The surface this nanobody covers on bacterial leucyl/phenylalanyl-tRNA--protein transferase consists of a short strand, the helices and loops around it, and the start of the chain. It offers exposed backbone, hydrophobic side chains and scattered charges. All the structures and outcomes described here are predictions from a structural model, and none has been checked by experiment.

The target sequence is: MGRSLRKTLKAGVYDIRWDTAFADVITACASTPRPGQDGTWITDEMLEAYVTLHELGFAHSVEAWAGGELKGGFYGVSLGAAFFGESMFAHAPDASKVAFTTAVERFQAWGFHFIDCQVETEHLARFGAEHWPRKRFLQALGRALQEPTRRGRWTEA

The starting nanobody is: QVQLVESGGGSVQAGGSLRLSCAASGSTSSIRMMGWFRQAPGKEREGVAALITSSGSTYYADSVKGRFTVSLDNAKNTVYLQMNSLKPEDTALYYCAAQKLVIENLWDEVFIDYWGQGTQVTVSA

The predicted pose of the binder on its target:
Amino acid sequence: MGRSLRKTLKAGVYDIRWDTAFADVITACASTPRPGQDGTWITDEMLEAYVTLHELGFAHSVEAWAGGELKGGFYGVSLGAAFFGESMFAHAPDASKVAFTTAVERFQAWGFHFIDCQVETEHLARFGAEHWPRKRFLQALGRALQEPTRRGRWTEA
Amino acid sequence: QVQLVESGGGSVQAGGSLRLSCAASGSTSSIRMMGWFRQAPGKEREGVAALITSSGSTYYADSVKGRFTVSLDNAKNTVYLQMNSLKPEDTALYYCAAQKLVIENLWDEVFIDYWGQGTQVTVSA
């Protein structure tokens, strides 16, 4: 973690909200240009499925706002004590990282076991691109699923 | 709460070996990742090595791969850092660290819940 991100976190540049703009977040993630892609990666059917999961209380967005505008964020699915990050976007400096860092603090406080994040944030220090062996991952998931899922809106932290 | 106590630091000539130990006590069942950071004079603290306590999966900074090995003795709640082929560049204050949450492939000081006091490693040319 660089000094710039620590300063941004302390300064409170972004207002972090949860579950206030899920559709906007997933749409922004799908529309963000990526090398080697044709502009959008999600089908209308997938988008509708995630919105339904959000309405059922299983999918959540973490949003970074500044000046009343959505500047970045990410979304994912929560099951038991596990969170599965699906995608993220940033339209302003560090927006997705501030959202992610803030979310980790809440997950730690809530007693989550692990976060499976398939989308790399560029400014967080990463150790190699190694994945859990599938068998060990499923064992950890099985343990996490022994905890109740936090269904519903996460607006009140 | 969790307390982390490091030991095993010291001075060694380049090419030598040292083994650091970190004993965890308190509510250790909440710990899901453990590992090591280091801070050389005038530099930012950096991650060195980490492991996931439930799976034994290990992660290493590129600068120490092949030379350092992190391991865990679950019965003693003790994590070790075996440091071989030491270089003067490895001179630093080494900190044991633990966190309550697994974040895949990420070992960053921002997420650390518990820190040790640090143990000095000095590698002379």

Numbering runs sequentially along each chain and follows no antibody scheme. Each variant makes one substitution in the parent, meaning the best binder so far.

What happens with Arg32Tyr, in the binder's CDR1? The result is a large predicted loss. The arginine lies against the target's His113 and hydrogen-bonds to it. Tyrosine is stiffer and uncharged, and may fit this spot poorly, but the variant cannot be docked with confidence, so the cause is uncertain.

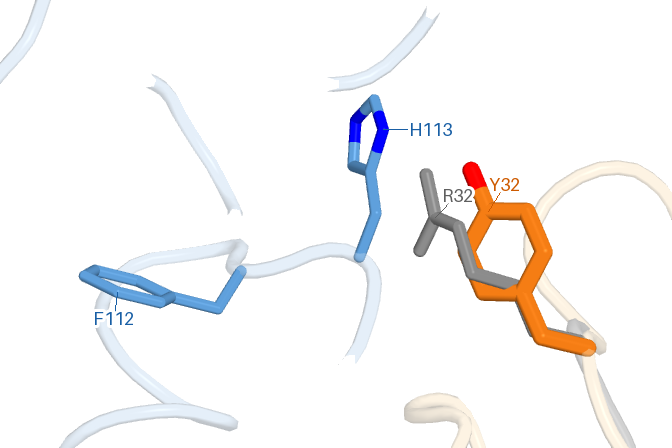
Arg32Tyr beside the target's Phe112 and His113, with the old side chain gray, the new one orange and target residues blue. In every panel, a dashed line is a polar contact in that particular model; a bond that most other predictions lack is treated as absent in the text.

How does Asp108Tyr fare in CDR3? It brings a predicted loss. The aspartate touches the target's Met1 and hydrogen-bonds to its backbone. A bulky ring might be awkward here, though without a reliable pose for the variant that remains a guess.

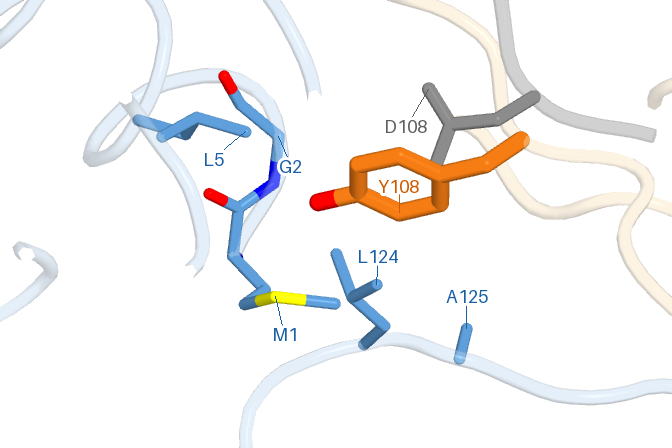
Asp108Tyr with the target's Met1, Gly2, Leu5, Leu124 and Ala125.

What does Leu106Met do, nearby in CDR3? Predicted binding is essentially unchanged, and the parent stays. Leucine rests on the target's Leu124, Ala125 and Arg126, whereas methionine gives up Ala125 and reaches Phe100. One hydrophobic side chain seems to stand in for the other.

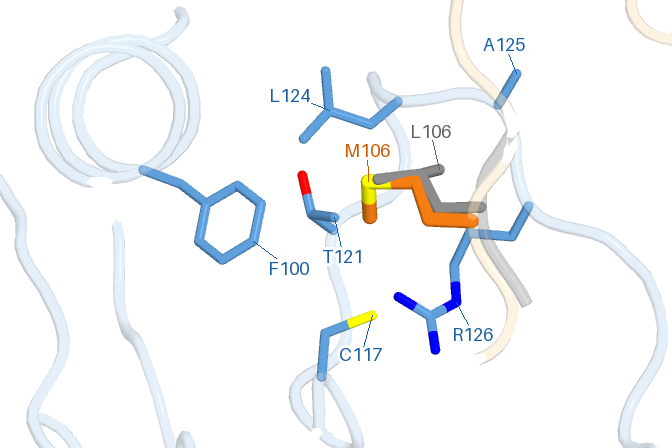
Leu106Met with target residues including Phe100, Leu124, Ala125 and Arg126.

And Phe111Trp, a larger aromatic in the same loop? The prediction is neither gain nor loss, so it is not kept. Both rings cover Phe100, Thr101 and Val104 on a target helix. Tryptophan also reaches the target's Met1, but the binder's Val110 lets go of that residue, which may cancel any benefit.

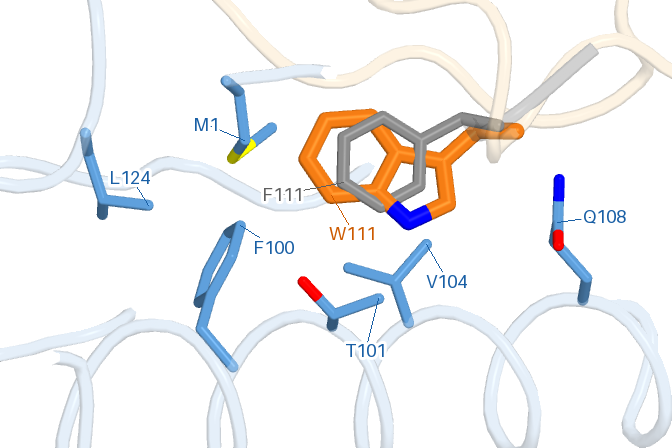
Phe111Trp with target residues including Met1, Phe100, Thr101 and Val104.

What comes of Asn105Pro, which stiffens CDR3? It is predicted to be neutral, and the asparagine stays. Proline retains the backbone hydrogen bond with the target's Phe127 and adds contact with Cys117 and Arg126. Other binder residues gain hydrogen bonds to the target's Cys117 and Ala125 but lose those to Met1 and Gln108, apparently an even trade.

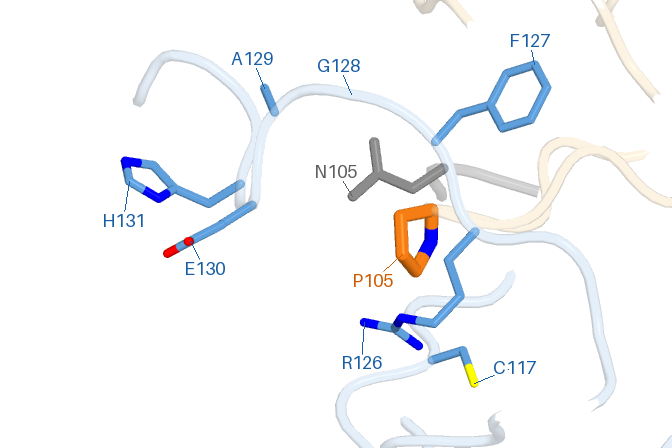
Asn105Pro with target residues including Cys117, Arg126 and Phe127.

What about Ser55Trp, over in CDR2? This is a predicted gain, and the variant becomes the parent. Serine touches only the target's Arg136, with which it makes a backbone hydrogen bond. Tryptophan loses that bond but spreads across Phe114, Arg136, Phe137 and Ala140, probably burying hydrophobic surface that serine leaves open. The binder's Ser57 and Thr58 also gain hydrogen bonds to the target's backbone at His131 and Glu130, respectively.

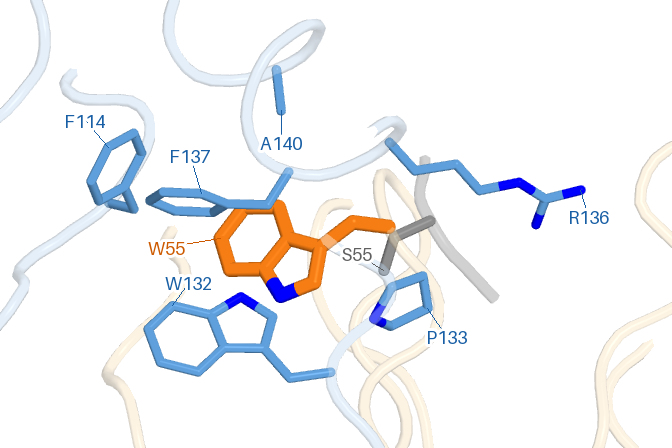
Ser55Trp with target residues including Phe114, Arg136, Phe137 and Ala140.

How does CDR3 respond to Leu101Trp? The model predicts a loss. Leucine sits among the target's Gln108, Phe112, His113, Phe114 and Ile115. Tryptophan keeps these and adds Val104 and Phe107, yet the binder's Arg32 comes away from His113. The larger ring may earn its extra contact by displacing its neighbors.

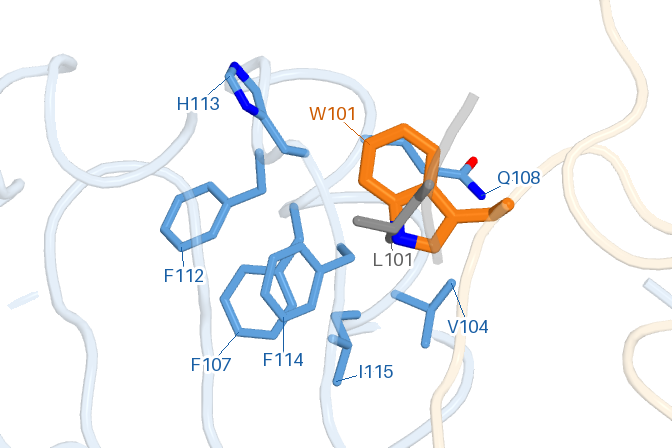
Leu101Trp with target residues including Val104, Phe107 and Phe112 through Ile115.

What follows from Ser54Asn in CDR2? A predicted loss follows. Serine only grazes the target's Arg136, Ala140 and Arg143, and asparagine grazes just Arg136 and Ala140. Such faint contacts do not explain the outcome.

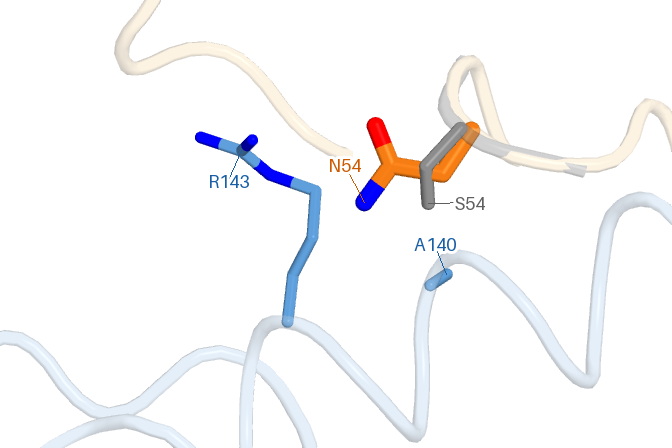
Ser54Asn near the target's Ala140 and Arg143.

What is the effect of Trp107Lys in CDR3? It registers as a predicted loss. Tryptophan lies against the target's Phe127, while lysine leaves that ring and merely brushes Met1. The binder's Ser57, Thr58 and Tyr60 also lose their contacts with the target's Glu130 and His131. The aromatic pairing probably helps seat the nanobody on this loop.

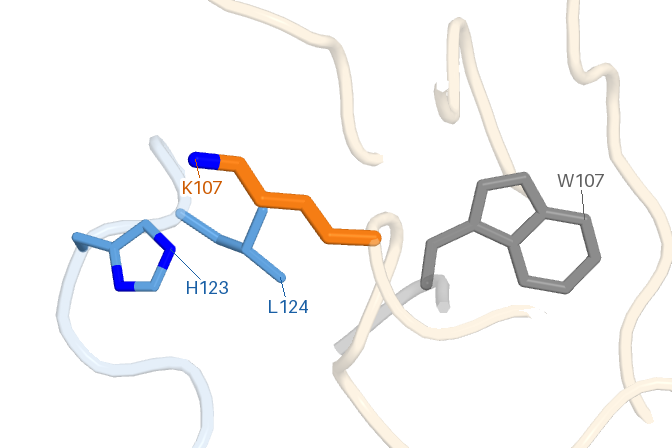
Trp107Lys near the target's His123 and Leu124, with the old binder superimposed on the new pose.

Where does Val102Ala, also in CDR3, lead? It yields a predicted gain and is carried forward alongside Trp55. Like valine, alanine pairs its backbone with the target's His113 and Ile115 and touches Phe114. The differences lie elsewhere: the binder's Ser57 and Glu104 pick up contacts with the target's Trp132, although its Arg32 loses the hydrogen bond to His113. A smaller side chain may let the neighboring residues settle closer.

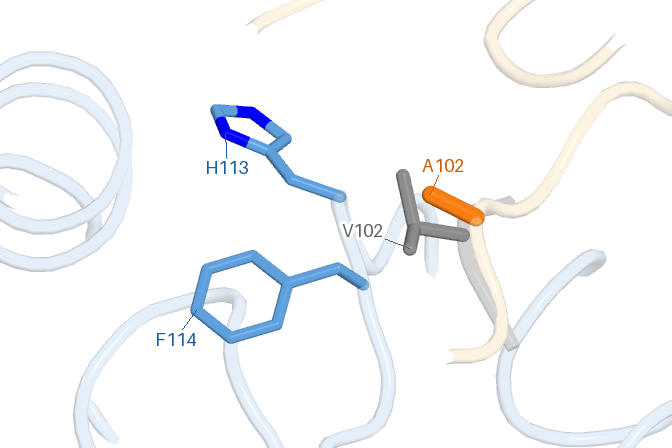
Val102Ala beside the target's His113 and Phe114.

What happens when Asp113Phe alters the end of CDR3? The variant shows a predicted loss. Aspartate hydrogen-bonds to the target's Gln108, which phenylalanine cannot do and hardly contacts. The backbone bond between the binder's Glu104 and the target's Ile115 also disappears. A polar partner seems to suit the glutamine better.

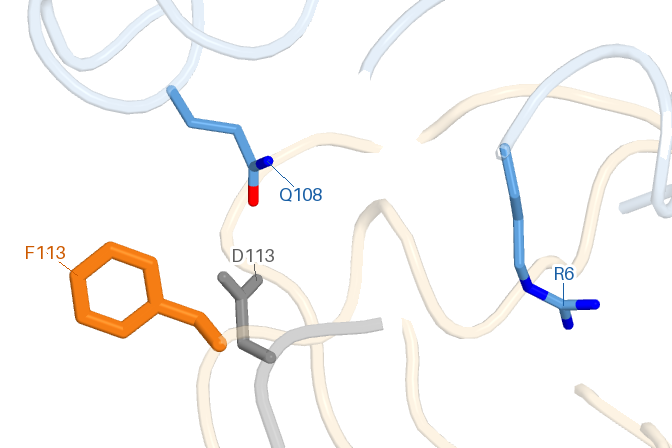
Asp113Phe with the target's Arg6 and Gln108.

How does the charge introduced by Leu106Arg play out? The prediction hardly moves, and leucine is retained. In this parent, leucine touches the target's Phe100, Leu124 and Arg126, while arginine keeps only Phe100. The contacts do not show why this costs so little, but together with the methionine variant it suggests a tolerant position.

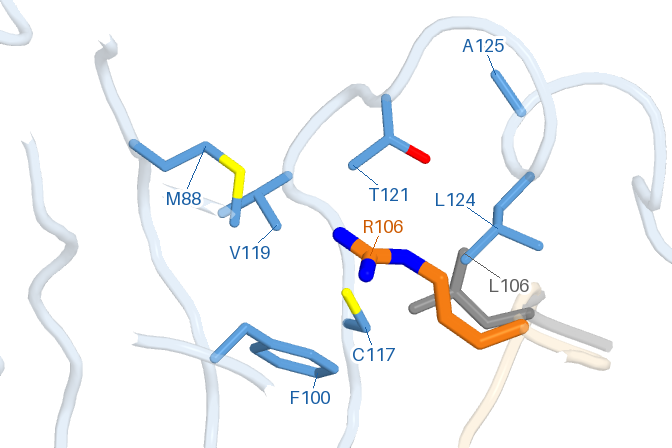
Leu106Arg with target residues including Phe100, Cys117, Thr121 and Leu124.

What does Glu104Ser change in CDR3? It gives a predicted gain and joins Trp55 and Ala102 in the new parent. Glutamate hydrogen-bonds to the target's Trp132 but puts a negative charge close to Asp116. Serine gives up that bond and instead hydrogen-bonds to Asp116 and the backbone of Cys117, keeping the backbone pairing with Ile115. A likely repulsion has been replaced by a close polar fit.

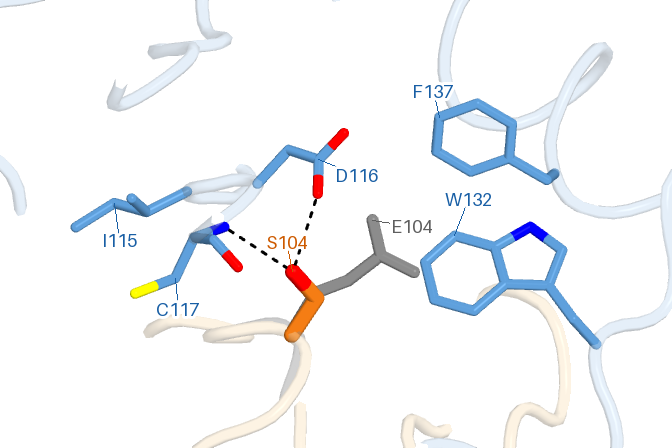
Glu104Ser with target residues including Ile115, Asp116, Cys117 and Trp132.

And a positive charge at that position, through Ser104Arg? The outcome is a predicted loss. Arginine forms a salt bridge with the target's Asp116, but the hydrogen bonds from binder positions 104 and 105 to the Cys117 backbone are gone. Since serine outperforms long side chains of either charge, size and hydrogen-bond geometry probably matter more here than charge pairing.

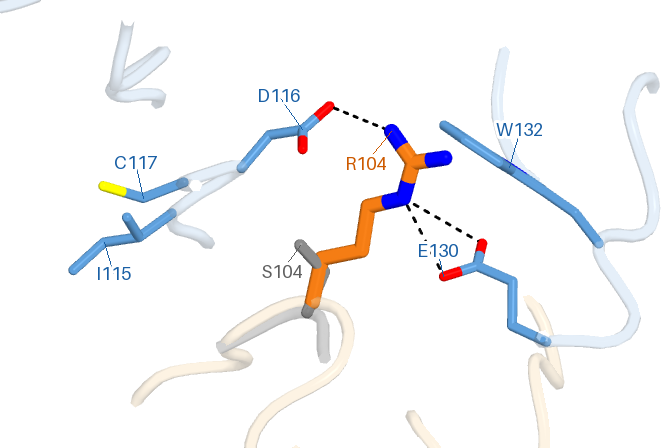
Ser104Arg with target residues including Asp116, Cys117 and Trp132.

What happens when Phe111Ser removes a ring from CDR3? A loss is predicted. Phenylalanine now covers the target's Phe100, Thr101, Val104 and Leu124, whereas serine scarcely reaches Val104 and Gln108. Given that tryptophan was tolerated, this patch appears to need a large hydrophobic cover.

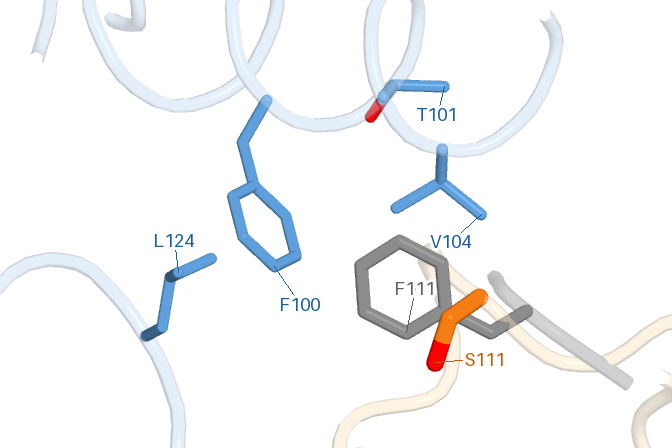
Phe111Ser with the target's Phe100, Thr101, Val104 and Leu124.

How does the binder take Leu101Ala? It incurs a predicted loss. Alanine keeps contact with the target's Gln108 but falls short of Phe112 through Ile115, and the binder's Ala102 loses its backbone bond to His113. With tryptophan also disfavored, the site seems best filled by a medium-sized side chain.

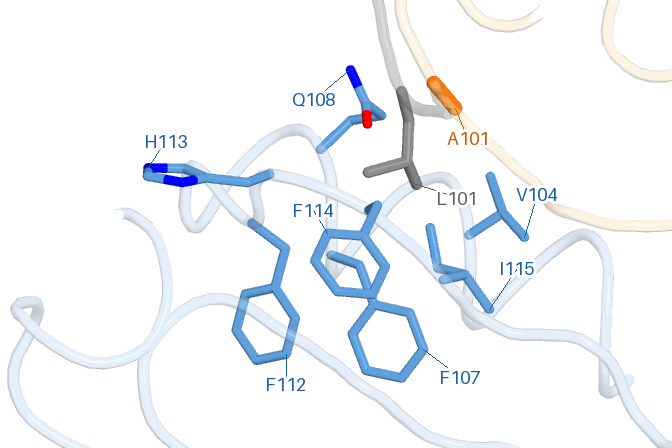
Leu101Ala with target residues including Gln108 and Phe112 through Ile115.

The best design overall combines Ser55Trp, Val102Ala and Glu104Ser. It represents a large predicted gain over the starting nanobody, and its interface is modelled with confidence.

Its sequence is: QVQLVESGGGSVQAGGSLRLSCAASGSTSSIRMMGWFRQAPGKEREGVAALITSWGSTYYADSVKGRFTVSLDNAKNTVYLQMNSLKPEDTALYYCAAQKLAISNLWDEVFIDYWGQGTQVTVSA

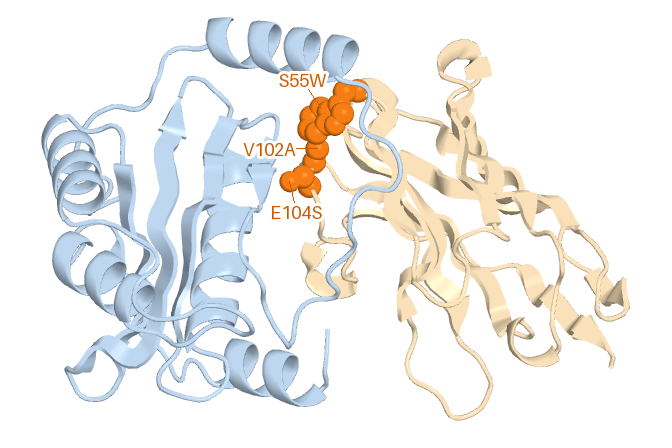
The final complex, with the target pale blue, the binder pale orange and side chains that differ from the start shown as orange spheres.

The predictions favor a binder whose CDR3 backbone pairs with the target at His113 and Ile115, using small side chains along that stretch: alanine at binder position 102, and serine at 104 to meet the target's Asp116 and Cys117. Around this pairing they favor hydrophobic residues sized to their sites. Binder position 101 suits leucine, 111 takes a large aromatic over the target's Phe100 and Val104, 107 suits tryptophan against Phe127, and 55 gains from tryptophan over Phe114 and Phe137.

At the edges, the predictions favor keeping the binder's Arg32, Ser54, Asp108 and Asp113, though each was compared with only one alternative, while positions 105 and 106 show some freedom. They argue against aromatic rings at binder positions 32, 108 and 113, long charged side chains at 104, a much larger or smaller residue at 101, and giving up the rings at 107 and 111.